# Antibody Fv designs against a Eubacteriales NOL1/NOP2/sun family protein

Target, a NOL1/NOP2/sun family protein from Eubacteriales (possibly a single domain): MALKKEEYPAVIDFQPEDERAVRYLKGETIAVSSEEEASLDSRFSWILVCTGGFPLGWAKRLKGSLKNKYYPGWRWQ

Starting Fv, numbered sequentially along each chain: VH: EVQLVESGGGLVQPGGSLRLSCAASGFTFSSYFMSWVRQAPGKGLEWVSLINKDGSNTYYADSVKGRFTISRDNSKNTLYLQMNSLRAEDTAVYYCARAQERYLMLYIDVWGQGTLVTVSS VL: DIQMTQSPSSLSASVGDRVTITCQASQDIPPTVNWYQQKPGKAPKLLIYDVSKLHTGVPSRFSGSGSGTDFTFTISSLQPEDIATYYCQQSFSNTLTFGQGTKVEIK

Folding the sequences together gives this model.
Amino acid sequence: MALKKEEYPAVIDFQPEDERAVRYLKGETIAVSSEEEASLDSRFSWILVCTGGFPLGWAKRLKGSLKNKYYPGWRWQ
Amino acid sequence: EVQLVESGGGLVQPGGSLRLSCAASGFTFSSYFMSWVRQAPGKGLEWVSLINKDGSNTYYADSVKGRFTISRDNSKNTLYLQMNSLRAEDTAVYYCARAQERYLMLYIDVWGQGTLVTVSS
Amino acid sequence: DIQMTQSPSSLSASVGDRVTITCQASQDIPPTVNWYQQKPGKAPKLLIYDVSKLHTGVPSRFSGSGSGTDFTFTISSLQPEDIATYYCQQSFSNTLTFGQGTKVEIK
Repeated sequence: MALKKEEYPAVIDFQPEDERAVRYLKGETIAVSSEEEASLDSRFSWILVCTGGFPLGWAKRLKGSLKNKYYPGWRWQ
Repeated sequence: EVQLVESGGGLVQPGGSLRLSCAASGFTFSSYFMSWVRQAPGKGLEWVSLINKDGSNTYYADSVKGRFTISRDNSKNTLYLQMNSLRAEDTAVYYCARAQERYLMLYIDVWGQGTLVTVSS
Repeated sequence: DIQMTQSPSSLSASVGDRVTITCQASQDIPPTVNWYQQKPGKAPKLLIYDVSKLHTGVPSRFSGSGSGTDFTFTISSLQPEDIATYYCQQSFSNTLTFGQGTKVEIK
């Protein structure tokens, strides 16, 4: 089920071909561009990571990256 | 009208077993996560267990892990809780709960009226 | 497990008063905390989901806010029908942890 941006404003939504989605699911911390970082609402430190509109999990905002908060046992659907 | 009706509560001795049922109606049961939440007399709410839409994933509070089993039968619109090795501290009203999933997080939007389980010698 | 510590455990206020209840999470969590009301002898009901969103039919005197570890629930003008116990709840890390509750009474 795709997440609508109105429901949570601080979302990074990778294009389907972006390899960062797979690396995120493997537990990696993800680098983000200056443009991507600037587009995220600065009031929020928790970022919802998506691919093609579908949520994958959470990350914490760092300078230039998103710290992986994909909990290994938290996979529901 | 959305309804959740629990049954199967009663008096049981420590070490005994009970099976709770929750009959769901008024909504597409298989489209929702379901949960059990309990409340000991005079105490607060305590989450017990959660099950996803098709029953393939189950989750338990540490206090019941290994003793309780949540399950569902989507063809019968029924949620279950098998409770084994019951202890006095399991005495509570057990609520059936419908959970709404958003942002990979859950909130409970429908509650049953509960069924009382008393564990006493 | 993530613990939700709710305060105060009870309070007494007059009709029309502003009432504030807080929950503190034992660790930083996403801003998806929910609030429930339970009247004596009744099942709980949802008031607020995802920190600040009112559930359908909930009066606008109820509100929520917060982030990180600190979350707040407010009744802007307490009414007699608001006598109840209020609970916060989080669902991060595969658990649905409730606070211990705040009993609200009228003076």

No binding measurements enter this document; every structure and effect is a computed prediction.

## Light P31D

The first design carried P31D in CDR-L1, where the proline lay against target Y8 and W46. The variant was predicted to bind about as well as the starting design, which was retained. D31 made no lasting contact with the target, suggesting that the proline's contacts contributed little.

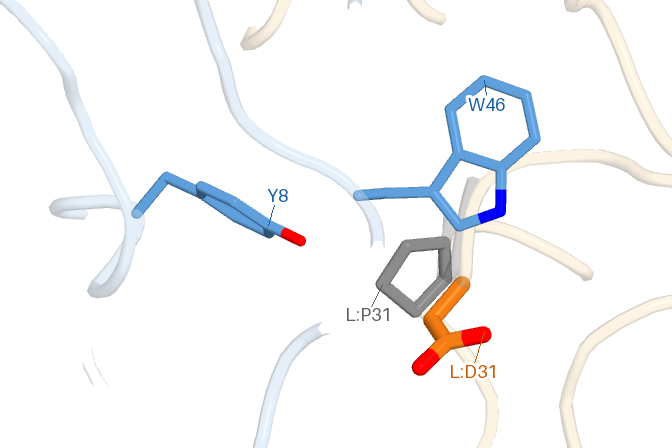
Light P31D near target Y8 and W46, with the old side chain gray, the new one orange and target residues blue. Here and below, any dashes link polar atoms that lie close in one sampled model; some don't hold up in repeat predictions, and the text doesn't count them.

## Light I29A

Light I29, in the same loop, hydrogen-bonded through its backbone to target W46. The predicted effect of I29A was to reduce binding, and it was not kept. The hydrogen bond survived, and light N94 gained a contact with target G73, so the contacts did not explain the decline. The isoleucine may have supported the loop from within.

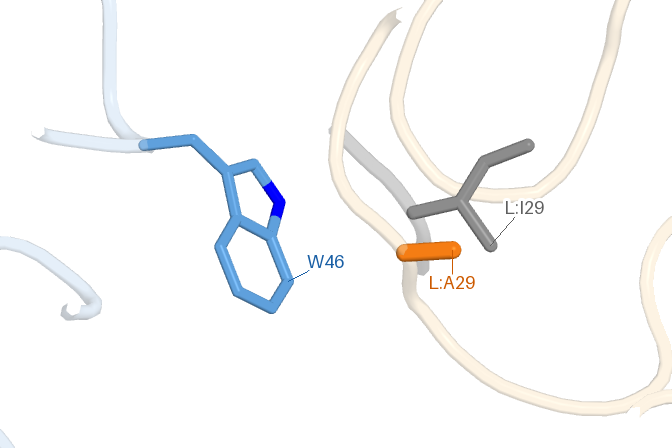
Light I29A beside target W46.

## Heavy M105G + light D28L + light S91R

Heavy M105 in CDR-H3 touched target W58 and W74. Light D28 lay against target W46, hydrogen-bonded to it and formed a salt bridge with target K60, while light S91 in CDR-L3 only grazed target W74. The model suggested that replacing all three left affinity far lower than before, and the design was discarded.

No reliable binding orientation emerged. The mutations removed a hydrophobic side chain, removed a paired charge and added a bulky cation, but their effects could not be separated.

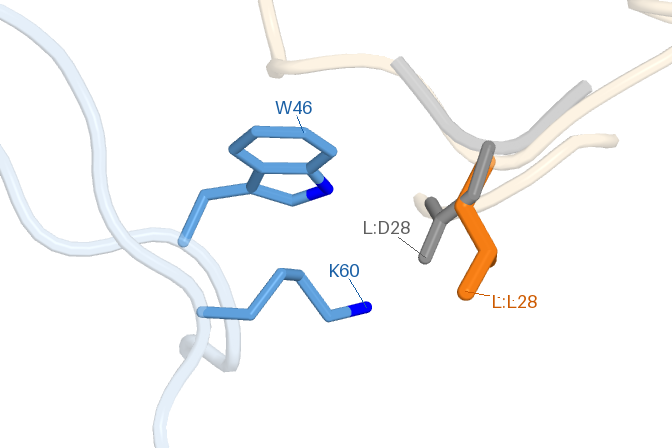
Light D28L near target W46 and K60, with the variant superposed on the earlier design's pose.

## Light P30M

Light P30 in CDR-L1 rested against target W46 and W58. In the prediction, the P30M mutant looked like a step backward and was set aside. Methionine retained both contacts and reached target Y8, but the binder moved, and light D28 and I29 lost their hydrogen bonds to target W46. The rigid proline probably held the loop in a shape suited to those bonds.

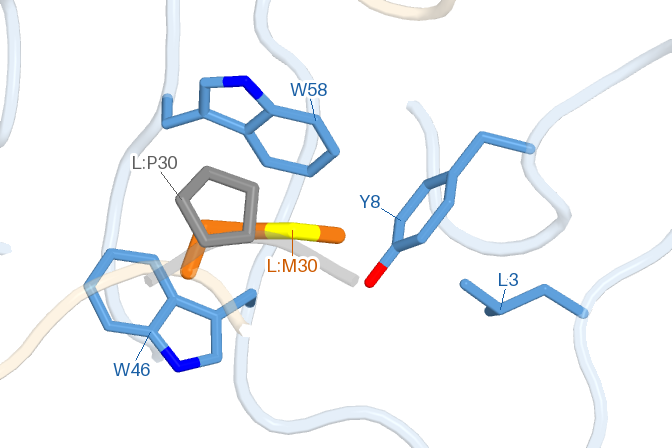
Light P30M among target L3, Y8, W46 and W58.

## Light S93L

Light S93 in CDR-L3 contacted target Y71. Compared with the starting design, S93L was predicted to enhance affinity, and it became the best design so far. Leucine touched the same tyrosine, and its larger nonpolar surface probably covered the ring better than serine had.

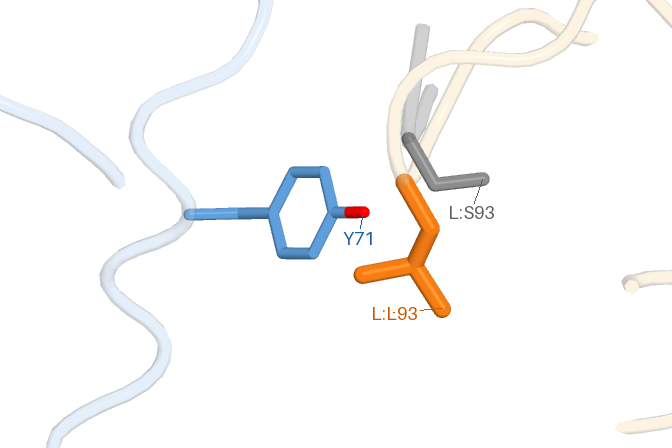
Light S93L beside target Y71.

## Light P30I

This design replaced light P30, the proline adjoining target W46 and W58, with isoleucine. The binder's modelled hold on the target was much weaker than in the best design so far, and the mutation was dropped. The complex could not be placed with confidence. Together with P30M, this suggested that hydrophobicity could not substitute for proline's compact ring and constrained backbone.

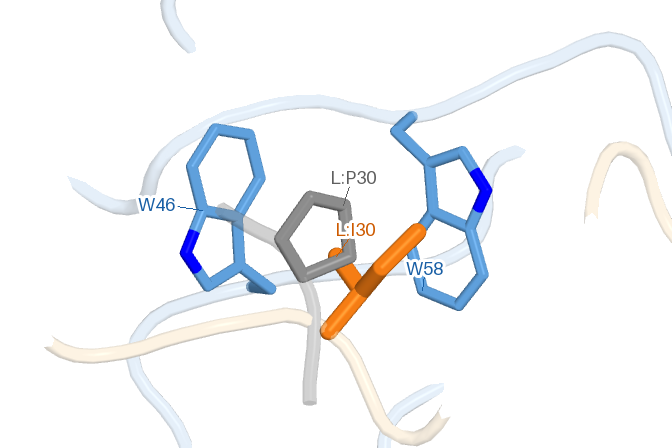
Light P30I with target W46 and W58.

## Heavy L106S

Heavy L106 in CDR-H3 lay against target W74 in the best design so far. The L106S variant was predicted to bind far less avidly and was not pursued. Serine made no stable contact, the binder shifted, and heavy R102 lost its hydrogen bond to the backbone of target E6. A small polar group was probably a poor replacement for leucine against the indole ring.

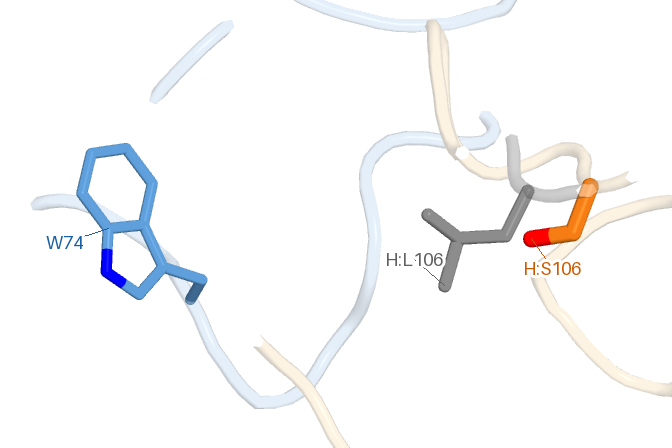
Heavy L106S near target W74.

## Heavy L104D

Heavy L104 in CDR-H3 covered target P55, L56 and G57, a stretch of strand. The computed effect of L104D was to reduce binding, so leucine was retained.

In a shifted complex, aspartate left the strand, touched target G73, and hydrogen-bonded to target Y70 and the backbone of W74 and R75. Light L93 lost its contact with target Y71. The largely nonpolar strand surface probably disfavored a charge, and the new hydrogen bonds did not appear to compensate.

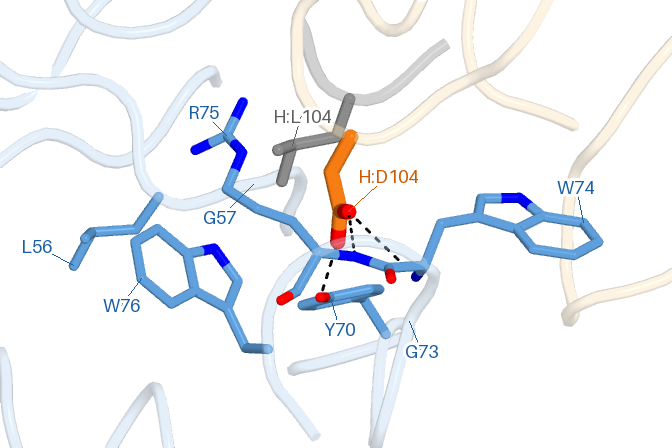
Heavy L104D with target L56, G57, Y70, G73, W74, R75 and W76.

## Heavy L104T

The same leucine, lying over target P55, L56 and G57, was next changed to threonine. The model suggested that L104T left affinity about where it was, and the best design so far stood. Threonine touched only target P55, while light P31 gained and heavy M105 lost a contact with target W58. The site apparently tolerated a smaller neutral residue better than a charged one.

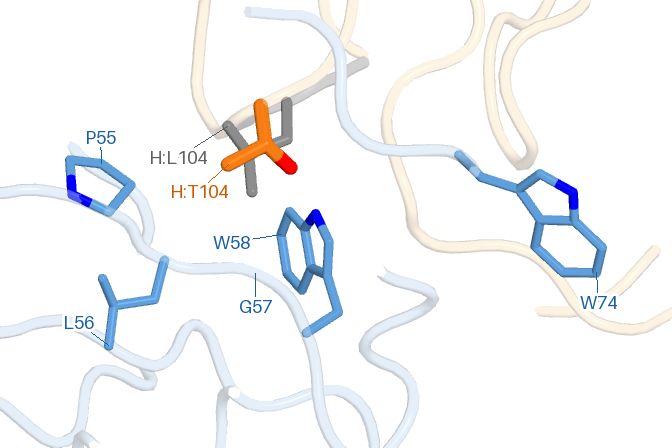
Heavy L104T with target P55, L56, G57, W58 and W74.

## Heavy M105S

Heavy M105 contacted target W58 in the best design so far. As modelled, the M105S mutant looked like a large step backward and was discarded. Serine merely brushed target W74, heavy L104 lost target P55, and the hydrogen bond from heavy R102 to target E6 disappeared. Methionine's long nonpolar side chain probably helped seat the loop, consistent with the earlier design containing M105G.

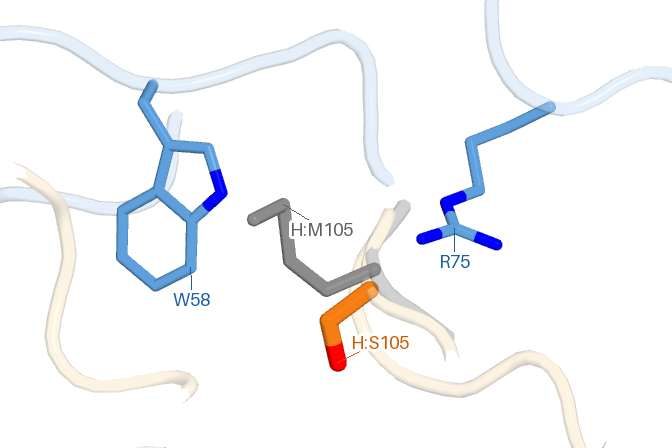
Heavy M105S near target W58 and R75.

## Heavy E101G

Heavy E101 in CDR-H3 formed a salt bridge with target R75. Compared with the best design so far, E101G was predicted to reduce affinity sharply, and it was not kept. Glycine had no lasting contact, the binder moved, and heavy Y103 lost target E7 and L48. Both the missing charge pair and a more flexible loop could have contributed.

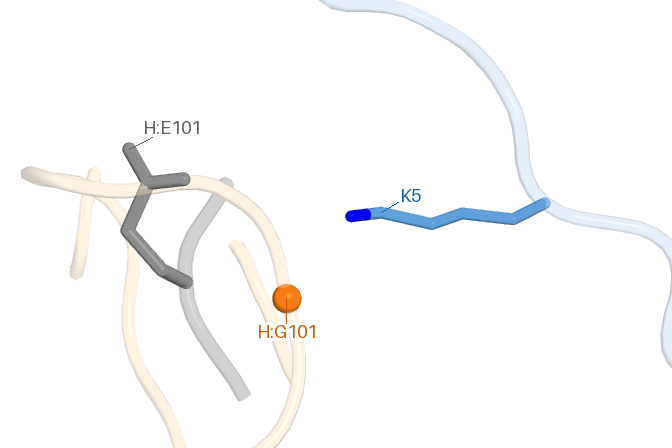
Heavy E101G with target K5, the old binder superposed on the new pose.

## Light S91D

Light S91 made only marginal contact with target W74. In the S91D variant, the binder's predicted hold on the target was stronger, and this became the best design so far, carrying light S93L + S91D.

Aspartate itself only skimmed target Y71 and W74, but the complex rearranged. Heavy Y103 moved from target E7 to P55, and heavy L104 left target P55 and gained W58 and Y71. The benefit was probably indirect, through the placement of CDR-H3.

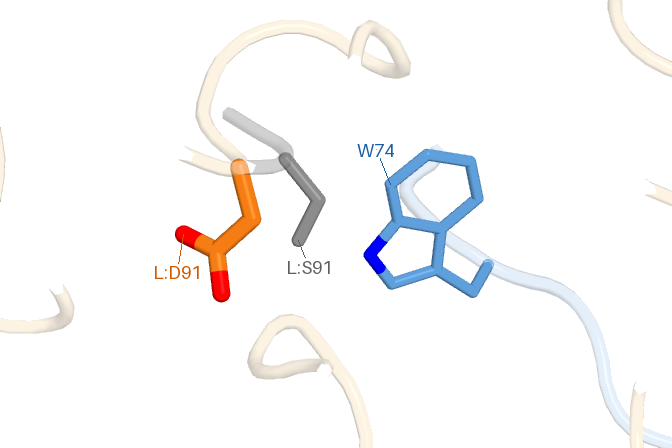
Light S91D near target W74.

## Heavy K53N + Y103F + L104Y

Heavy K53 in CDR-H2 had no stable target contact, and heavy Y103 touched target P55. Heavy L104 lay against target G57, W58 and Y71, with its backbone hydrogen-bonded to target W74. The combined variant was predicted to bind more avidly than the best design so far, and all three mutations were carried forward.

Heavy N53 made no stable contact either, whereas F103 reached target A2, L3, F54, P55 and R75. Heavy Y104 spanned target P55 to W58 and Y71 to G73, hydrogen-bonding to the backbone of L56, Y71 and P72. Heavy E101 regained its salt bridge with target R75. The aromatic pair plausibly filled this surface more completely, with tyrosine supplying polar bonds without a charge, although no mutation was tested alone.

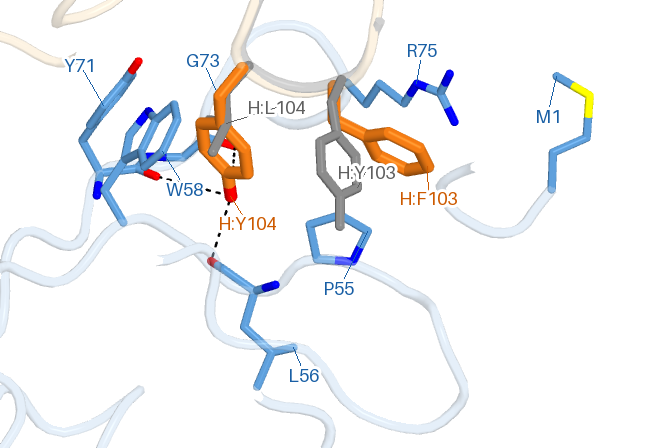
Heavy L104Y + Y103F with target M1, P55, L56, W58, Y71, P72, G73 and R75.

## Heavy T58V + light P31E + light L93A

Heavy T58 in CDR-H2 grazed target Q77, and light P31 touched target Y8, F44 and W46. Light L93 lay against target Y71 and hydrogen-bonded to it through its backbone. The predicted effect of the three mutations was to reduce binding greatly, and none was kept.

Heavy V58 had no stable contact, while light E31 formed hydrogen bonds to target Y8, S45 and W46. Light A93 kept the backbone bond but no longer covered target Y71. Given the earlier result with S93L, losing leucine was a plausible cause, though it was not isolated.

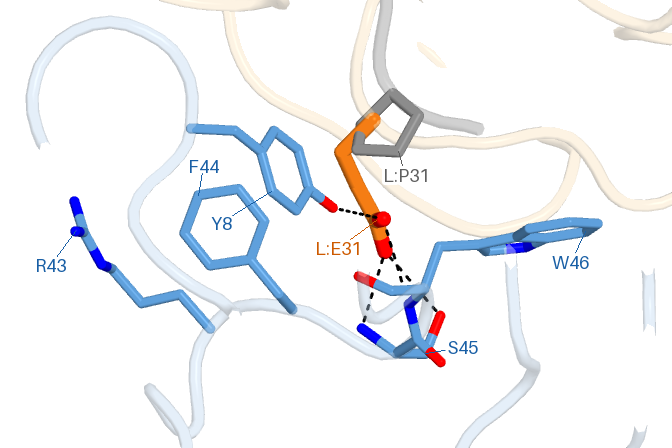
Light P31E with target Y8, R43, F44, S45 and W46.

## Heavy E101R

Heavy E101 now contacted target W74 and R75, forming a salt bridge with the latter. The model suggested that E101R left affinity far lower than before, so glutamate was retained. Arginine touched target W76 instead, and in the displaced complex heavy F33 and L50 lost target W74. Together with E101G, this pointed to a need for negative charge opposite target R75.

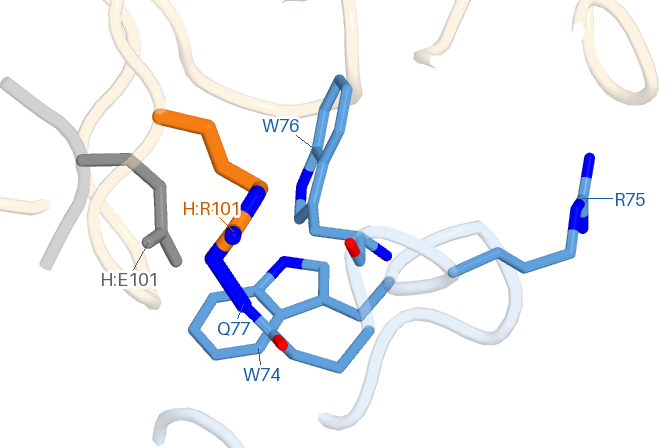
Heavy E101R with target W74, R75, W76 and Q77.

## Light D28T

Light D28 still touched and hydrogen-bonded to target W46 and paired with target K60. In the prediction, the D28T mutant looked like a major step backward and was dropped. As in the design containing D28L, no dependable pose was obtained. Threonine can form hydrogen bonds but not a salt bridge, so the carboxylate was probably the important feature.

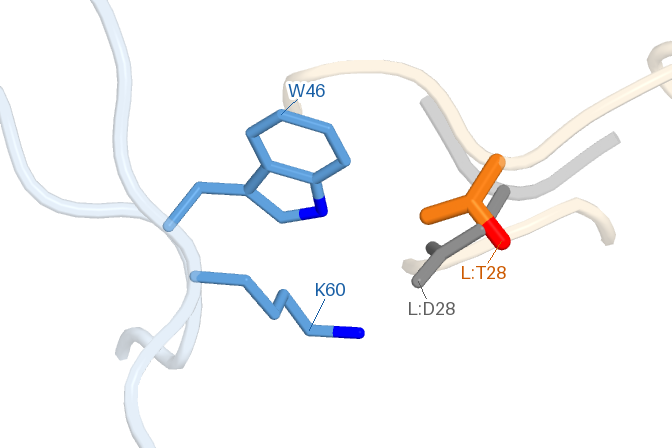
Light D28T near target W46 and K60, with the variant superposed on the earlier design's pose.

## Light K53R

Light K53 in CDR-L2 hydrogen-bonded to the backbone of target E6. Compared with the best design so far, K53R was predicted to reduce affinity substantially and was not adopted. Arginine preserved both the charge and the bond, so the local contacts offered no explanation. Elsewhere, heavy F33, L50 and Y59 lost interactions with target W74, perhaps reflecting a small adjustment to the bulkier side chain.

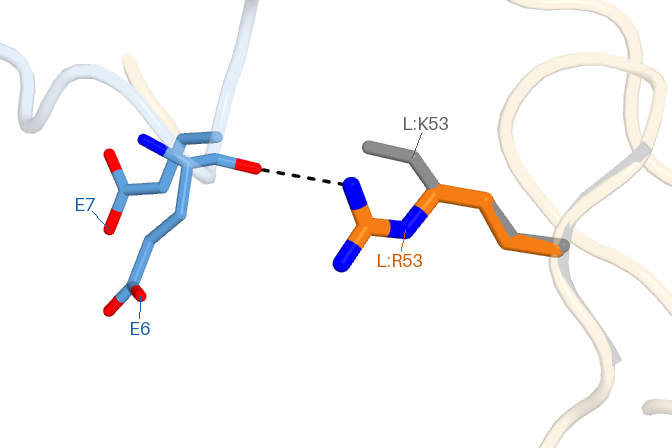
Light K53R beside target E6 and E7.

## Light N94L

Light N94 in CDR-L3 touched target Y71, G73 and W74 and hydrogen-bonded to the backbone of G73. In the N94L variant, the binder's computed hold on the target was much weaker, and asparagine was retained. Leucine only grazed target W74, and the binder shifted, separating heavy F33 and L50 from that residue. The amide, for which leucine has no equivalent, probably helped position this target loop.

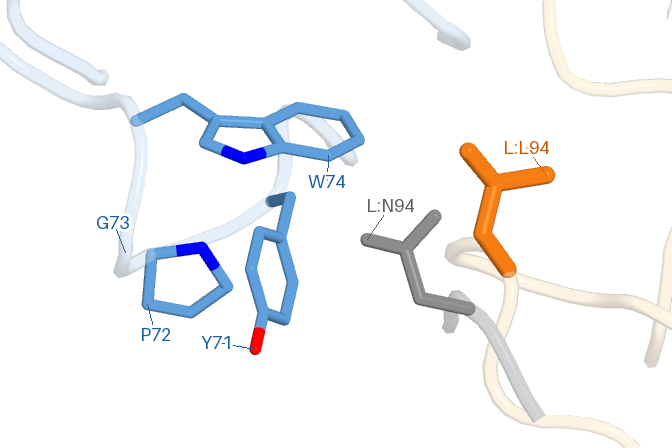
Light N94L with target Y71, P72, G73 and W74.

## Overall best design

The best design carried heavy K53N + Y103F + L104Y and light S91D + S93L. It was predicted to bind far better than the starting design, with a confidently modelled interface.

Its sequence was: VH: EVQLVESGGGLVQPGGSLRLSCAASGFTFSSYFMSWVRQAPGKGLEWVSLINNDGSNTYYADSVKGRFTISRDNSKNTLYLQMNSLRAEDTAVYYCARAQERFYMLYIDVWGQGTLVTVSS VL: DIQMTQSPSSLSASVGDRVTITCQASQDIPPTVNWYQQKPGKAPKLLIYDVSKLHTGVPSRFSGSGSGTDFTFTISSLQPEDIATYYCQQDFLNTLTFGQGTKVEIK

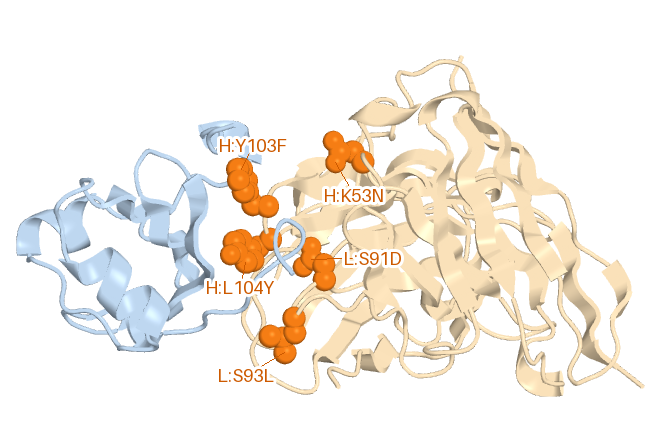
The whole final complex, with the target pale blue, the binder pale orange and side chains differing from the start as orange spheres.

## What the predictions favored

The predictions favored nonpolar and aromatic cover for target W46, W58, Y71 and W74. Light P30 and F92 (the latter never varied) met the first two, light L93 covered target Y71, and heavy M105 and L106 lay against target W58 and W74, respectively. Aromatic residues at heavy 103 and 104, introduced alongside heavy K53N, covered the target strand around P55, with Y104 also reaching the backbone of the neighboring loop.

The favored polar anchors were acidic residues at light 28 and heavy 101, opposite target K60 and R75, an asparagine at light 94 for the backbone of target G73, and a lysine at light 53 for that of target E6. Aspartate at light 91 and isoleucine at light 29 appeared to help indirectly, while light 31 tolerated aspartate.

The predictions argued against replacing light P30, shrinking light I29 or heavy M105 and L106, placing an acid at heavy 104, or removing either salt bridge. They also advised caution with seemingly conservative mutations such as light K53R, and with new hydrogen bonds gained at the expense of nonpolar contact.